# Designing a minibinder against adenylate kinase

The site on adenylate kinase from Sedimentisphaera mixes acidic and basic side chains with nonpolar patches and exposed backbone. A binder must cover the nonpolar surface while replacing the water it strips from polar groups. Every structure and outcome here is a prediction, with no affinity measurement behind it.

Target sequence: MIVILVGPPGAGKGTQCKKLVEQFDMKHLSSGDIFRSEIAGKTDLGQKAKQHIDKGELVPDELVIDMMISAVKNADYNCILDGFPRTLPQAEQLDKALEKENTKIDAVIELAVNDETVVQRISKRRVCPDCGAVYHLETMPPMQDGICDKCGSKIIQRDDDKREVVLERLETYHKMTEPIISHYKDASAAYIEIDGSQRPEAITNDIAQRLKEA

Starting binder: QFYYKYYKEKGLDKKEYKKIDKKFYKKKKKVRKKRKKAKKNKESKKIIEYYELLMFKYDQQLEFLDDVEV

Here is the predicted structure of the unmutated complex.
Amino acid sequence: MIVILVGPPGAGKGTQCKKLVEQFDMKHLSSGDIFRSEIAGKTDLGQKAKQHIDKGELVPDELVIDMMISAVKNADYNCILDGFPRTLPQAEQLDKALEKENTKIDAVIELAVNDETVVQRISKRRVCPDCGAVYHLETMPPMQDGICDKCGSKIIQRDDDKREVVLERLETYHKMTEPIISHYKDASAAYIEIDGSQRPEAITNDIAQRLKEA
Amino acid sequence: QFYYKYYKEKGLDKKEYKKIDKKFYKKKKKVRKKRKKAKKNKESKKIIEYYELLMFKYDQQLEFLDDVEV
């Protein structure tokens, strides 16, 4: 069973994929992790991707799809895709490649989180620029205000985490994701909408139950 | 910093991948400014959507840092 997971920035997709892997005999296929693994392993695909990255270029979708298909095959076609596809053209190209493997996307899971909840999750995030430690002013604050617990450096808010920028990222997310959901609904894939405002454990249990019923 | 974390764990050059990550972040900021200017100048819907696509693809490539557990 091949499943796509979508959700806005800050929805907790990676966390849910890790929990679902622990409960199901499925592989988590993160596009970011696949990229990193191919590059670090110096595979043919990884070297091609690195050439684009070194030039400051986006990696072409065709190359991403080749990496994803290789990973899906290695997962014995039993996996959750996270971070790809994120555009309709990417979804269409992925479907063509899966058809050549005599398979298809079986379900799309959307972690639904309202925009204000996303803004609050992201805008209260702080990061240490020196060691990369991550904090949340409400749920995971540093011991001393504005100071990294690990290295004592001043923690900062990234420009991308400011309310105005997060709202723009959400607008784009909704525009790009709606056509993907419609595409897979038309292709007879199951559509599973999950309330992403729940506690992480409740979200995981809800996903698990809905996948068993699909 | 998705590239930095993984490359550090695999013993790859921290400085080189931090430089690449910063380069993509700068490119994303430039595209965001172009989108704002295009909207203010009332440029075509197709041009505005092109910048939105680029921003979204840059986010996809930088995605790992956007998931913060609470």

The binder has 70 residues and two helices, and all mutations are made in it. Each design is compared with the working design, the best so far, which is initially the starting binder.

## 1. Positions 56 and 60

We begin with phenylalanine 56 to lysine and glutamine 60 to aspartate, in the second helix. Phe56 packs against target Arg86, Thr87, Thr172, Tyr173 and Met176, while Gln60 hydrogen-bonds to target Gln90 and the Gly83 backbone.

The thing to know about this pair is that it weakens the predicted interaction. No reliable pose emerges, plausibly because both new charges are costly to bury.

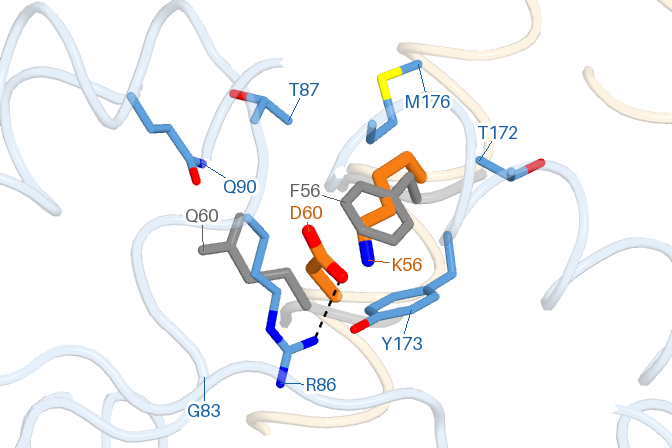
Phenylalanine 56 to lysine and glutamine 60 to aspartate, with old side chains gray, new ones orange, and target residues including Arg86, Gln90 and Met176 blue. Here and below, any dashes link polar atoms that lie close in one sampled model; some don't hold up in repeat predictions, and the text doesn't count them.

## 2. Positions 2 and 28

Next come phenylalanine 2 to glutamine and lysine 28 to tyrosine. Phe2, in the opening loop, touches target Arg36; Lys28, in the first helix, pairs with target Asp160.

These mutations leave the predicted hold looser. The binder's placement becomes uncertain, perhaps because tyrosine cannot replace the salt bridge.

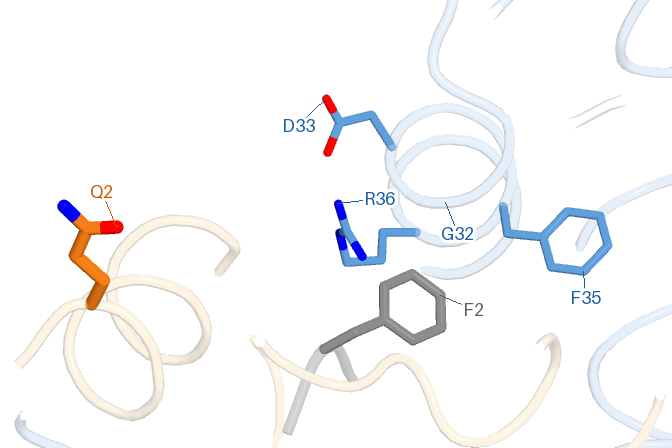
Phenylalanine 2 to glutamine near target Phe35 and Arg36, with the variant overlaid on the earlier pose.

## 3. Positions 12 and 70

This design changes two loop residues, leucine 12 to tyrosine and valine 70 to tyrosine. Leu12 contacts target Ala40, and Val70 grazes target His136 and Thr139.

Predicted recognition improves, and this becomes the working design. The pose shifts: Tyr70 hydrogen-bonds to target Arg158, as binder Tyr25 now does to target Asp160, while Tyr12 finds no stable partner. The added hydrogen bonds may explain the gain.

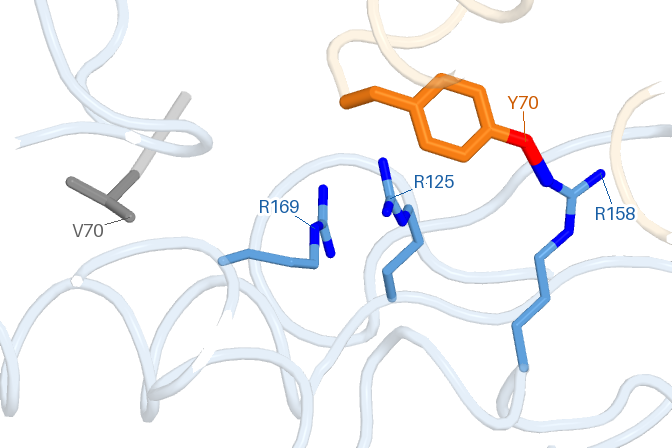
Valine 70 to tyrosine near target Arg125, Arg158 and Arg169, with the old binder overlaid on the new pose.

## 4. Positions 25, 52 and 63

Consider tyrosine 25 to tryptophan, glutamate 52 to isoleucine and glutamate 63 to aspartate. Tyr25 hydrogen-bonds to target Asp160; Glu52 and Glu63 pair with target Lys175 and Arg86, respectively.

The trio weakens the modelled interaction. Asp63 keeps its salt bridge, but Trp25 only packs against Asp160 and Ile52 against target Thr172. Trading polar bonds for packing probably costs here, even though binder Glu49 takes over Lys175.

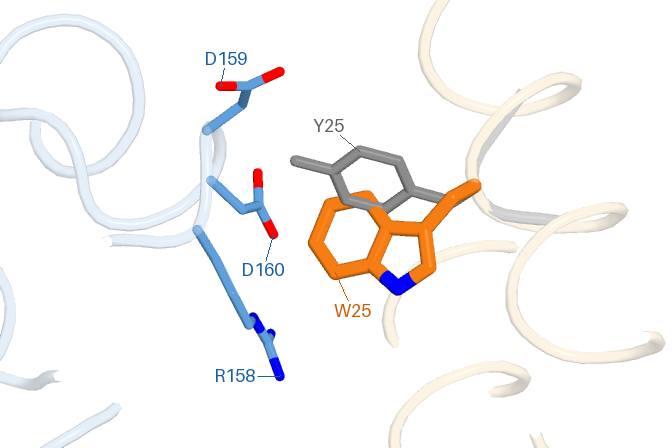
Tyrosine 25 to tryptophan beside target Arg158, Asp159 and Asp160.

## 5. Positions 52 and 64

Now take glutamate 52 to lysine and phenylalanine 64 to alanine. Glu52 pairs with target Lys175, and Phe64 rests against target Ser31, Gly32, Phe35 and Val64.

The expected hold is looser than the working design's. In a shifted pose, Lys52 pairs with target Glu171, but Ala64 only brushes the target. The new salt bridge seemingly cannot repay the lost packing.

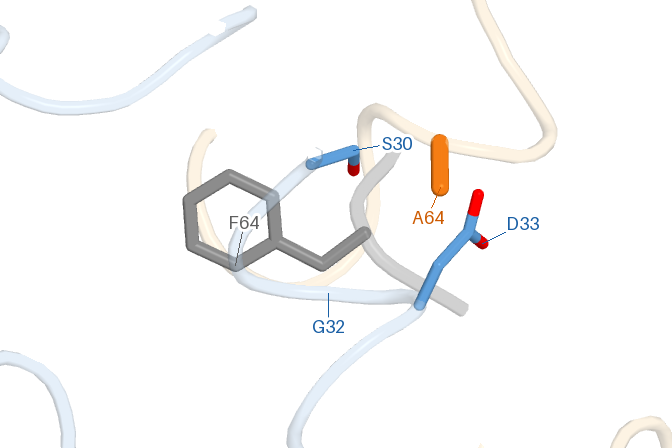
Phenylalanine 64 to alanine near target Ser30, Gly32 and Asp33, with the old binder overlaid on the new pose.

## 6. Positions 24, 28, 57 and 64

Here we have phenylalanine 24 to asparagine, lysine 28 to tyrosine, lysine 57 to tyrosine and phenylalanine 64 to valine. The phenylalanines cover target Ile53 and Phe35, respectively, and the lysines pair with target Asp160 and Asp61.

Predicted recognition is poorer, and the binder sits differently. Tyr57 packs against target Leu58 and Val59, but the other new residues make little or no contact. Losing both salt bridges and aromatic packing is a likely cause.

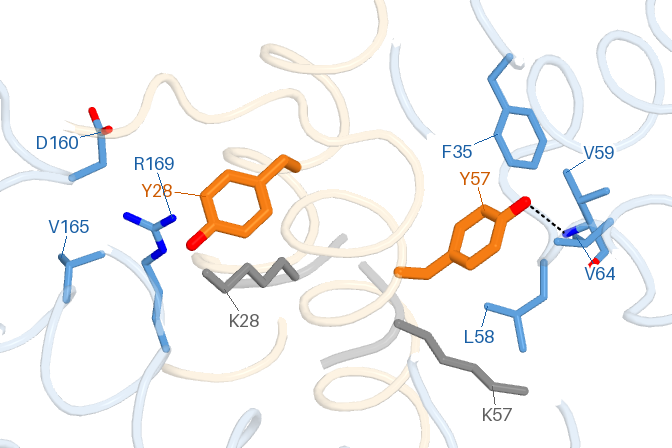
Lysine 57 to tyrosine and lysine 28 to tyrosine, with target Leu58, Val59, Asp160 and Arg169.

## 7. Positions 11, 18, 60 and 65

The mutations are glycine 11 to methionine, lysine 18 to tyrosine, glutamine 60 to tyrosine and leucine 65 to phenylalanine. Gly11 has no regular partner. Lys18 bonds to the target's Pro129 backbone, Gln60 to its Gly83 and Gln90, and Leu65 touches its Ile53.

This set weakens the computed interaction. The pose moves, and Tyr18 gains contacts around Pro129, while Met11 and Phe65 only skim the target. Tyr60 bonds to target Ser31 in place of glutamine's partners, possibly a poor exchange.

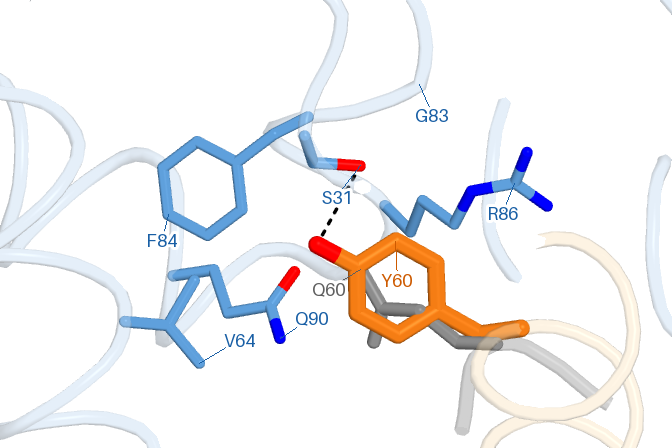
Glutamine 60 to tyrosine among target Ser31, Gly83, Arg86 and Gln90.

## 8. Positions 9 and 24

We turn to glutamate 9 to methionine and phenylalanine 24 to asparagine. Glu9 lacks a lasting contact, while Phe24 lies on target Ile53, Gly56 and Glu57.

The predicted hold is tighter, making this the working design. Met9 packs against target Arg36, Asn24 hydrogen-bonds to the target's Ile53 backbone, and binder Lys23 bonds to the adjacent Asp54 backbone. Any of these may help. Asn24 also appears in the weaker design 6, so its context seems to matter.

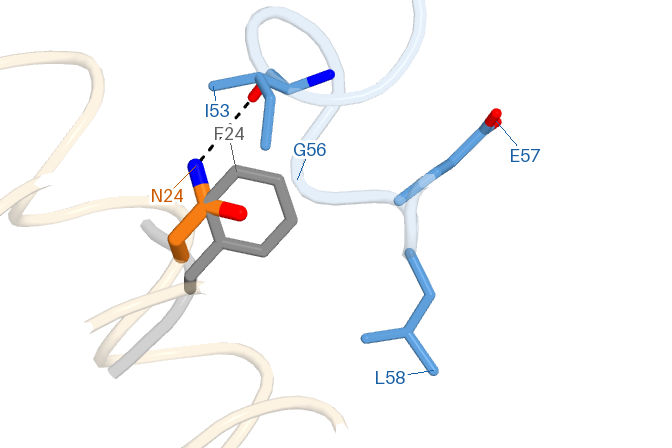
Phenylalanine 24 to asparagine beside target Ile53, Gly56 and Glu57.

## 9. Positions 60 and 68

This design combines glutamine 60 to tyrosine with valine 68 to aspartate. Gln60 bonds to target Gly83 and Gln90; Val68, in the tail, touches target Arg125 and Val134.

Modelled recognition is far poorer. Asp68 bonds to the target's backbone from Gly10 to Gly12 and pairs with its Lys13. Tyr60 packs broadly but makes no hydrogen bond, and in the shifted pose binder Glu63 loses target Arg86. The ring may be too bulky for this polar spot, though neither mutation is tested alone.

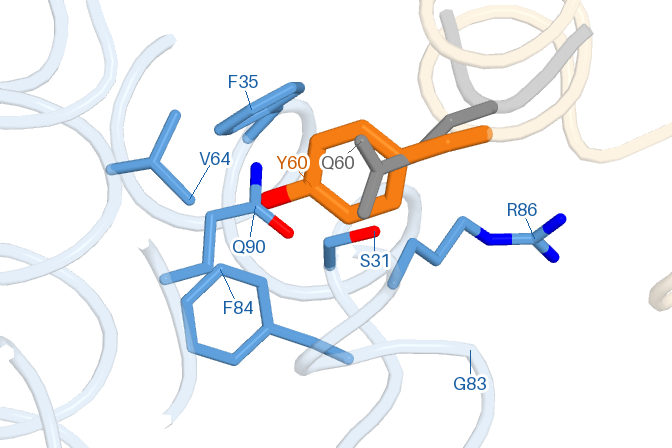
Glutamine 60 to tyrosine among target Ser31, Gly83, Phe84 and Arg86.

## 10. Positions 1, 2 and 10

The opening loop receives glutamine 1 to serine, phenylalanine 2 to arginine and lysine 10 to leucine. Gln1 has no fixed partner, Phe2 now touches target Lys150, and Lys10 grazes target Arg36, Ile39 and Ala40.

The trio strengthens the predicted interaction and is carried forward. The pose adjusts, with Ser1 and Arg2 making only glancing contact and Leu10 settling against Arg36 and Ile39. Leucine probably suits this surface because it covers nonpolar atoms without bringing positive charge near the arginine.

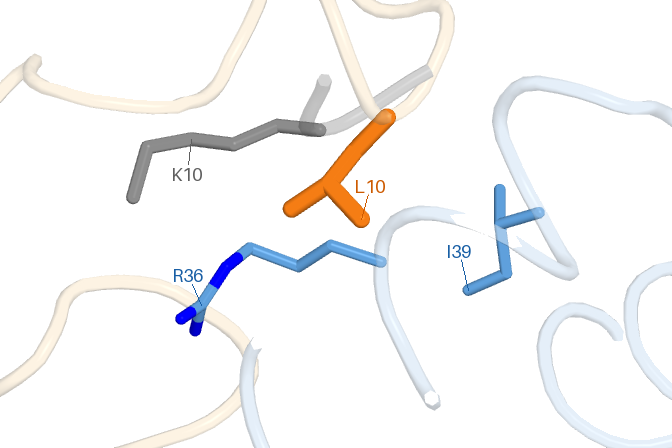
Lysine 10 to leucine beside target Arg36 and Ile39.

## 11. Positions 59 and 61

Next are aspartate 59 to glycine and glutamine 61 to isoleucine. Asp59 sits near the like charge of target Asp160, and Gln61 hydrogen-bonds to the target backbone at Glu57 and Val59.

The computed hold becomes much looser. The pose shifts, Gly59 has no steady contact, and Ile61 merely packs against target Leu58. Lost backbone bonds and a helix destabilized by glycine could both outweigh any relief from repulsion.

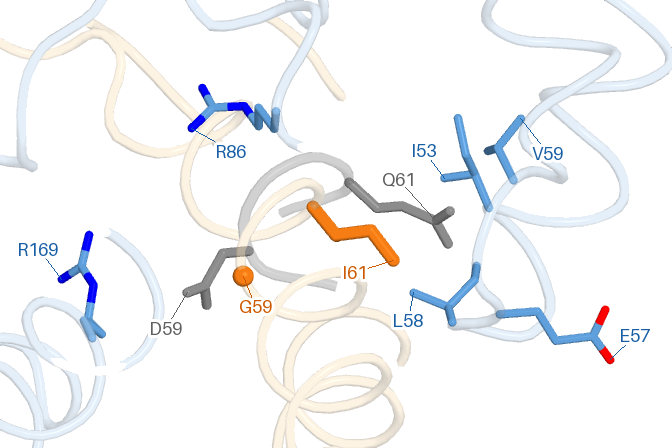
Glutamine 61 to isoleucine and aspartate 59 to glycine, with target Glu57, Leu58 and Val59.

## 12. Positions 24 and 58

Consider asparagine 24 to alanine and tyrosine 58 to leucine. These residues hydrogen-bond to the target backbone at Ile53 and Gly56, respectively, and Tyr58 also touches target Leu58.

Predicted recognition falls below the working design's. Binder Leu58 keeps the packing, but both hydrogen bonds disappear, along with one from binder Lys23. This stretch of backbone apparently favors polar partners.

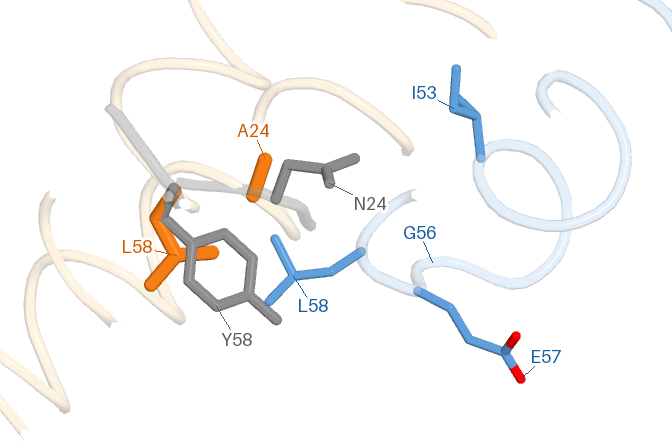
Tyrosine 58 to leucine and asparagine 24 to alanine near target Ile53, Gly56 and Leu58.

## 13. Positions 6, 25 and 32

Now take tyrosine 6 to aspartate, tyrosine 25 to phenylalanine and arginine 32 to proline. Tyr6 lies on target Arg36, Tyr25 bonds to target Asp160, and Arg32 pairs with target Glu168.

Together they greatly weaken the predicted interaction, leaving no trustworthy pose. Proline may disrupt the first helix, and phenylalanine lacks the hydroxyl that Asp160 could accept a bond from.

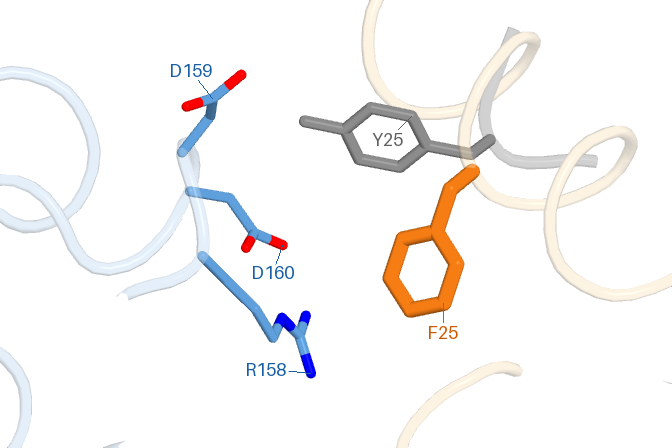
Tyrosine 25 to phenylalanine beside target Arg158, Asp159 and Asp160.

## 14. Positions 15, 56, 64 and 68

The mutations are lysine 15 to glutamate, phenylalanine 56 to valine, phenylalanine 64 to isoleucine and valine 68 to glutamate. Lys15 makes no regular contact. Phe56 covers target Arg86 and Met176, Phe64 target Phe35, and Val68 target Arg158.

The expected hold is tighter, and this becomes the working design. Glu15 stays unengaged, Val56 packs against target Arg86, Thr87 and Met176, and Ile64 against target Phe35 and Ile53. Glu68 pairs with target Arg125 and Arg169, a plausible source of the gain. Isoleucine may retain enough bulk at 64 where alanine and valine fall short.

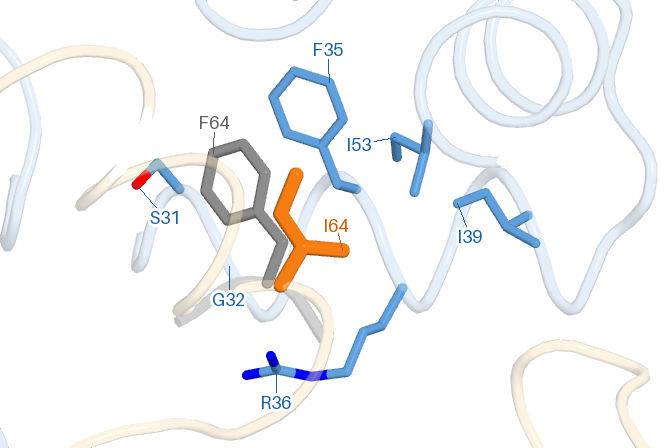
Phenylalanine 64 to isoleucine near target Phe35, Arg36 and Ile53.

## 15. Positions 23 and 63

This design pairs lysine 23 to leucine with glutamate 63 to serine. Lys23 bonds to the target's Asp54 backbone, and Glu63 pairs with target Arg86.

Predicted recognition is about equal, so the working design stays. Leu23 packs against target Lys55 and Gly56 without the hydrogen bond. Ser63 loses the salt bridge, but binder Glu68 switches from target Arg169 to Arg86, perhaps compensating.

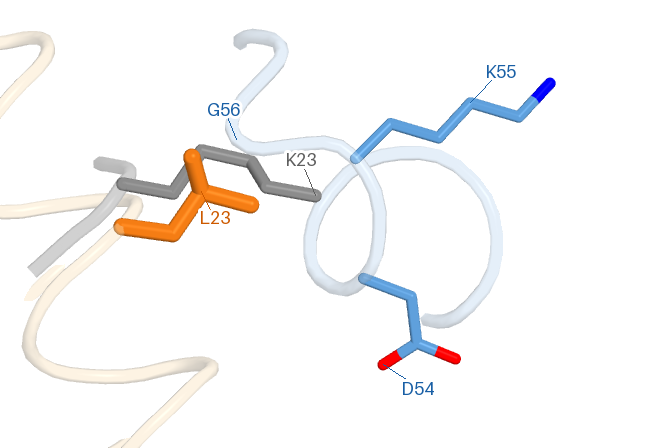
Lysine 23 to leucine beside target Asp54, Lys55 and Gly56.

## What this target wants

The best overall is design 14, which includes the mutations from designs 3, 8 and 10. It has a confidently modelled interface and is predicted to bind far better than the start.

Final binder: SRYYKYYKMLGYDKEEYKKIDKKNYKKKKKVRKKRKKAKKNKESKKIIEYYELLMVKYDQQLEILDDEEY

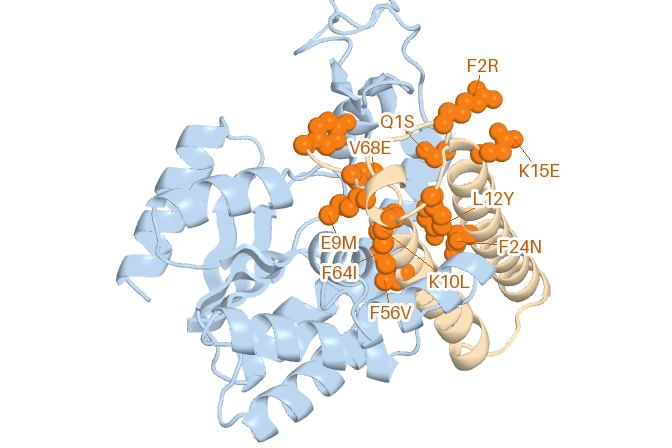
The final complex, with the target pale blue, the binder pale orange and side chains that differ from the start as orange spheres.

Because the mutations come in groups, each positional lesson is an inference. The predictions favor nonpolar side chains at binder positions 9 and 10, against the target helix bearing Arg36, at 56 near target Met176, and at 64 near target Phe35. The last two need not be aromatic.

They also favor hydrogen bonds to the target backbone from binder Asn24, Tyr58, Gln60 and Gln61. Binder Tyr25 and Lys28 suit target Asp160, and binder Arg32 suits target Glu168. Glutamate fits binder positions 52 and 68, facing basic target residues, while positions 23 and 63 appear more forgiving.

The predictions disfavor lysine at binder position 56, aspartate or tyrosine at 60, small side chains at 64, glycine or proline within the helices, and, in most cases, trading a well-placed polar bond for packing alone.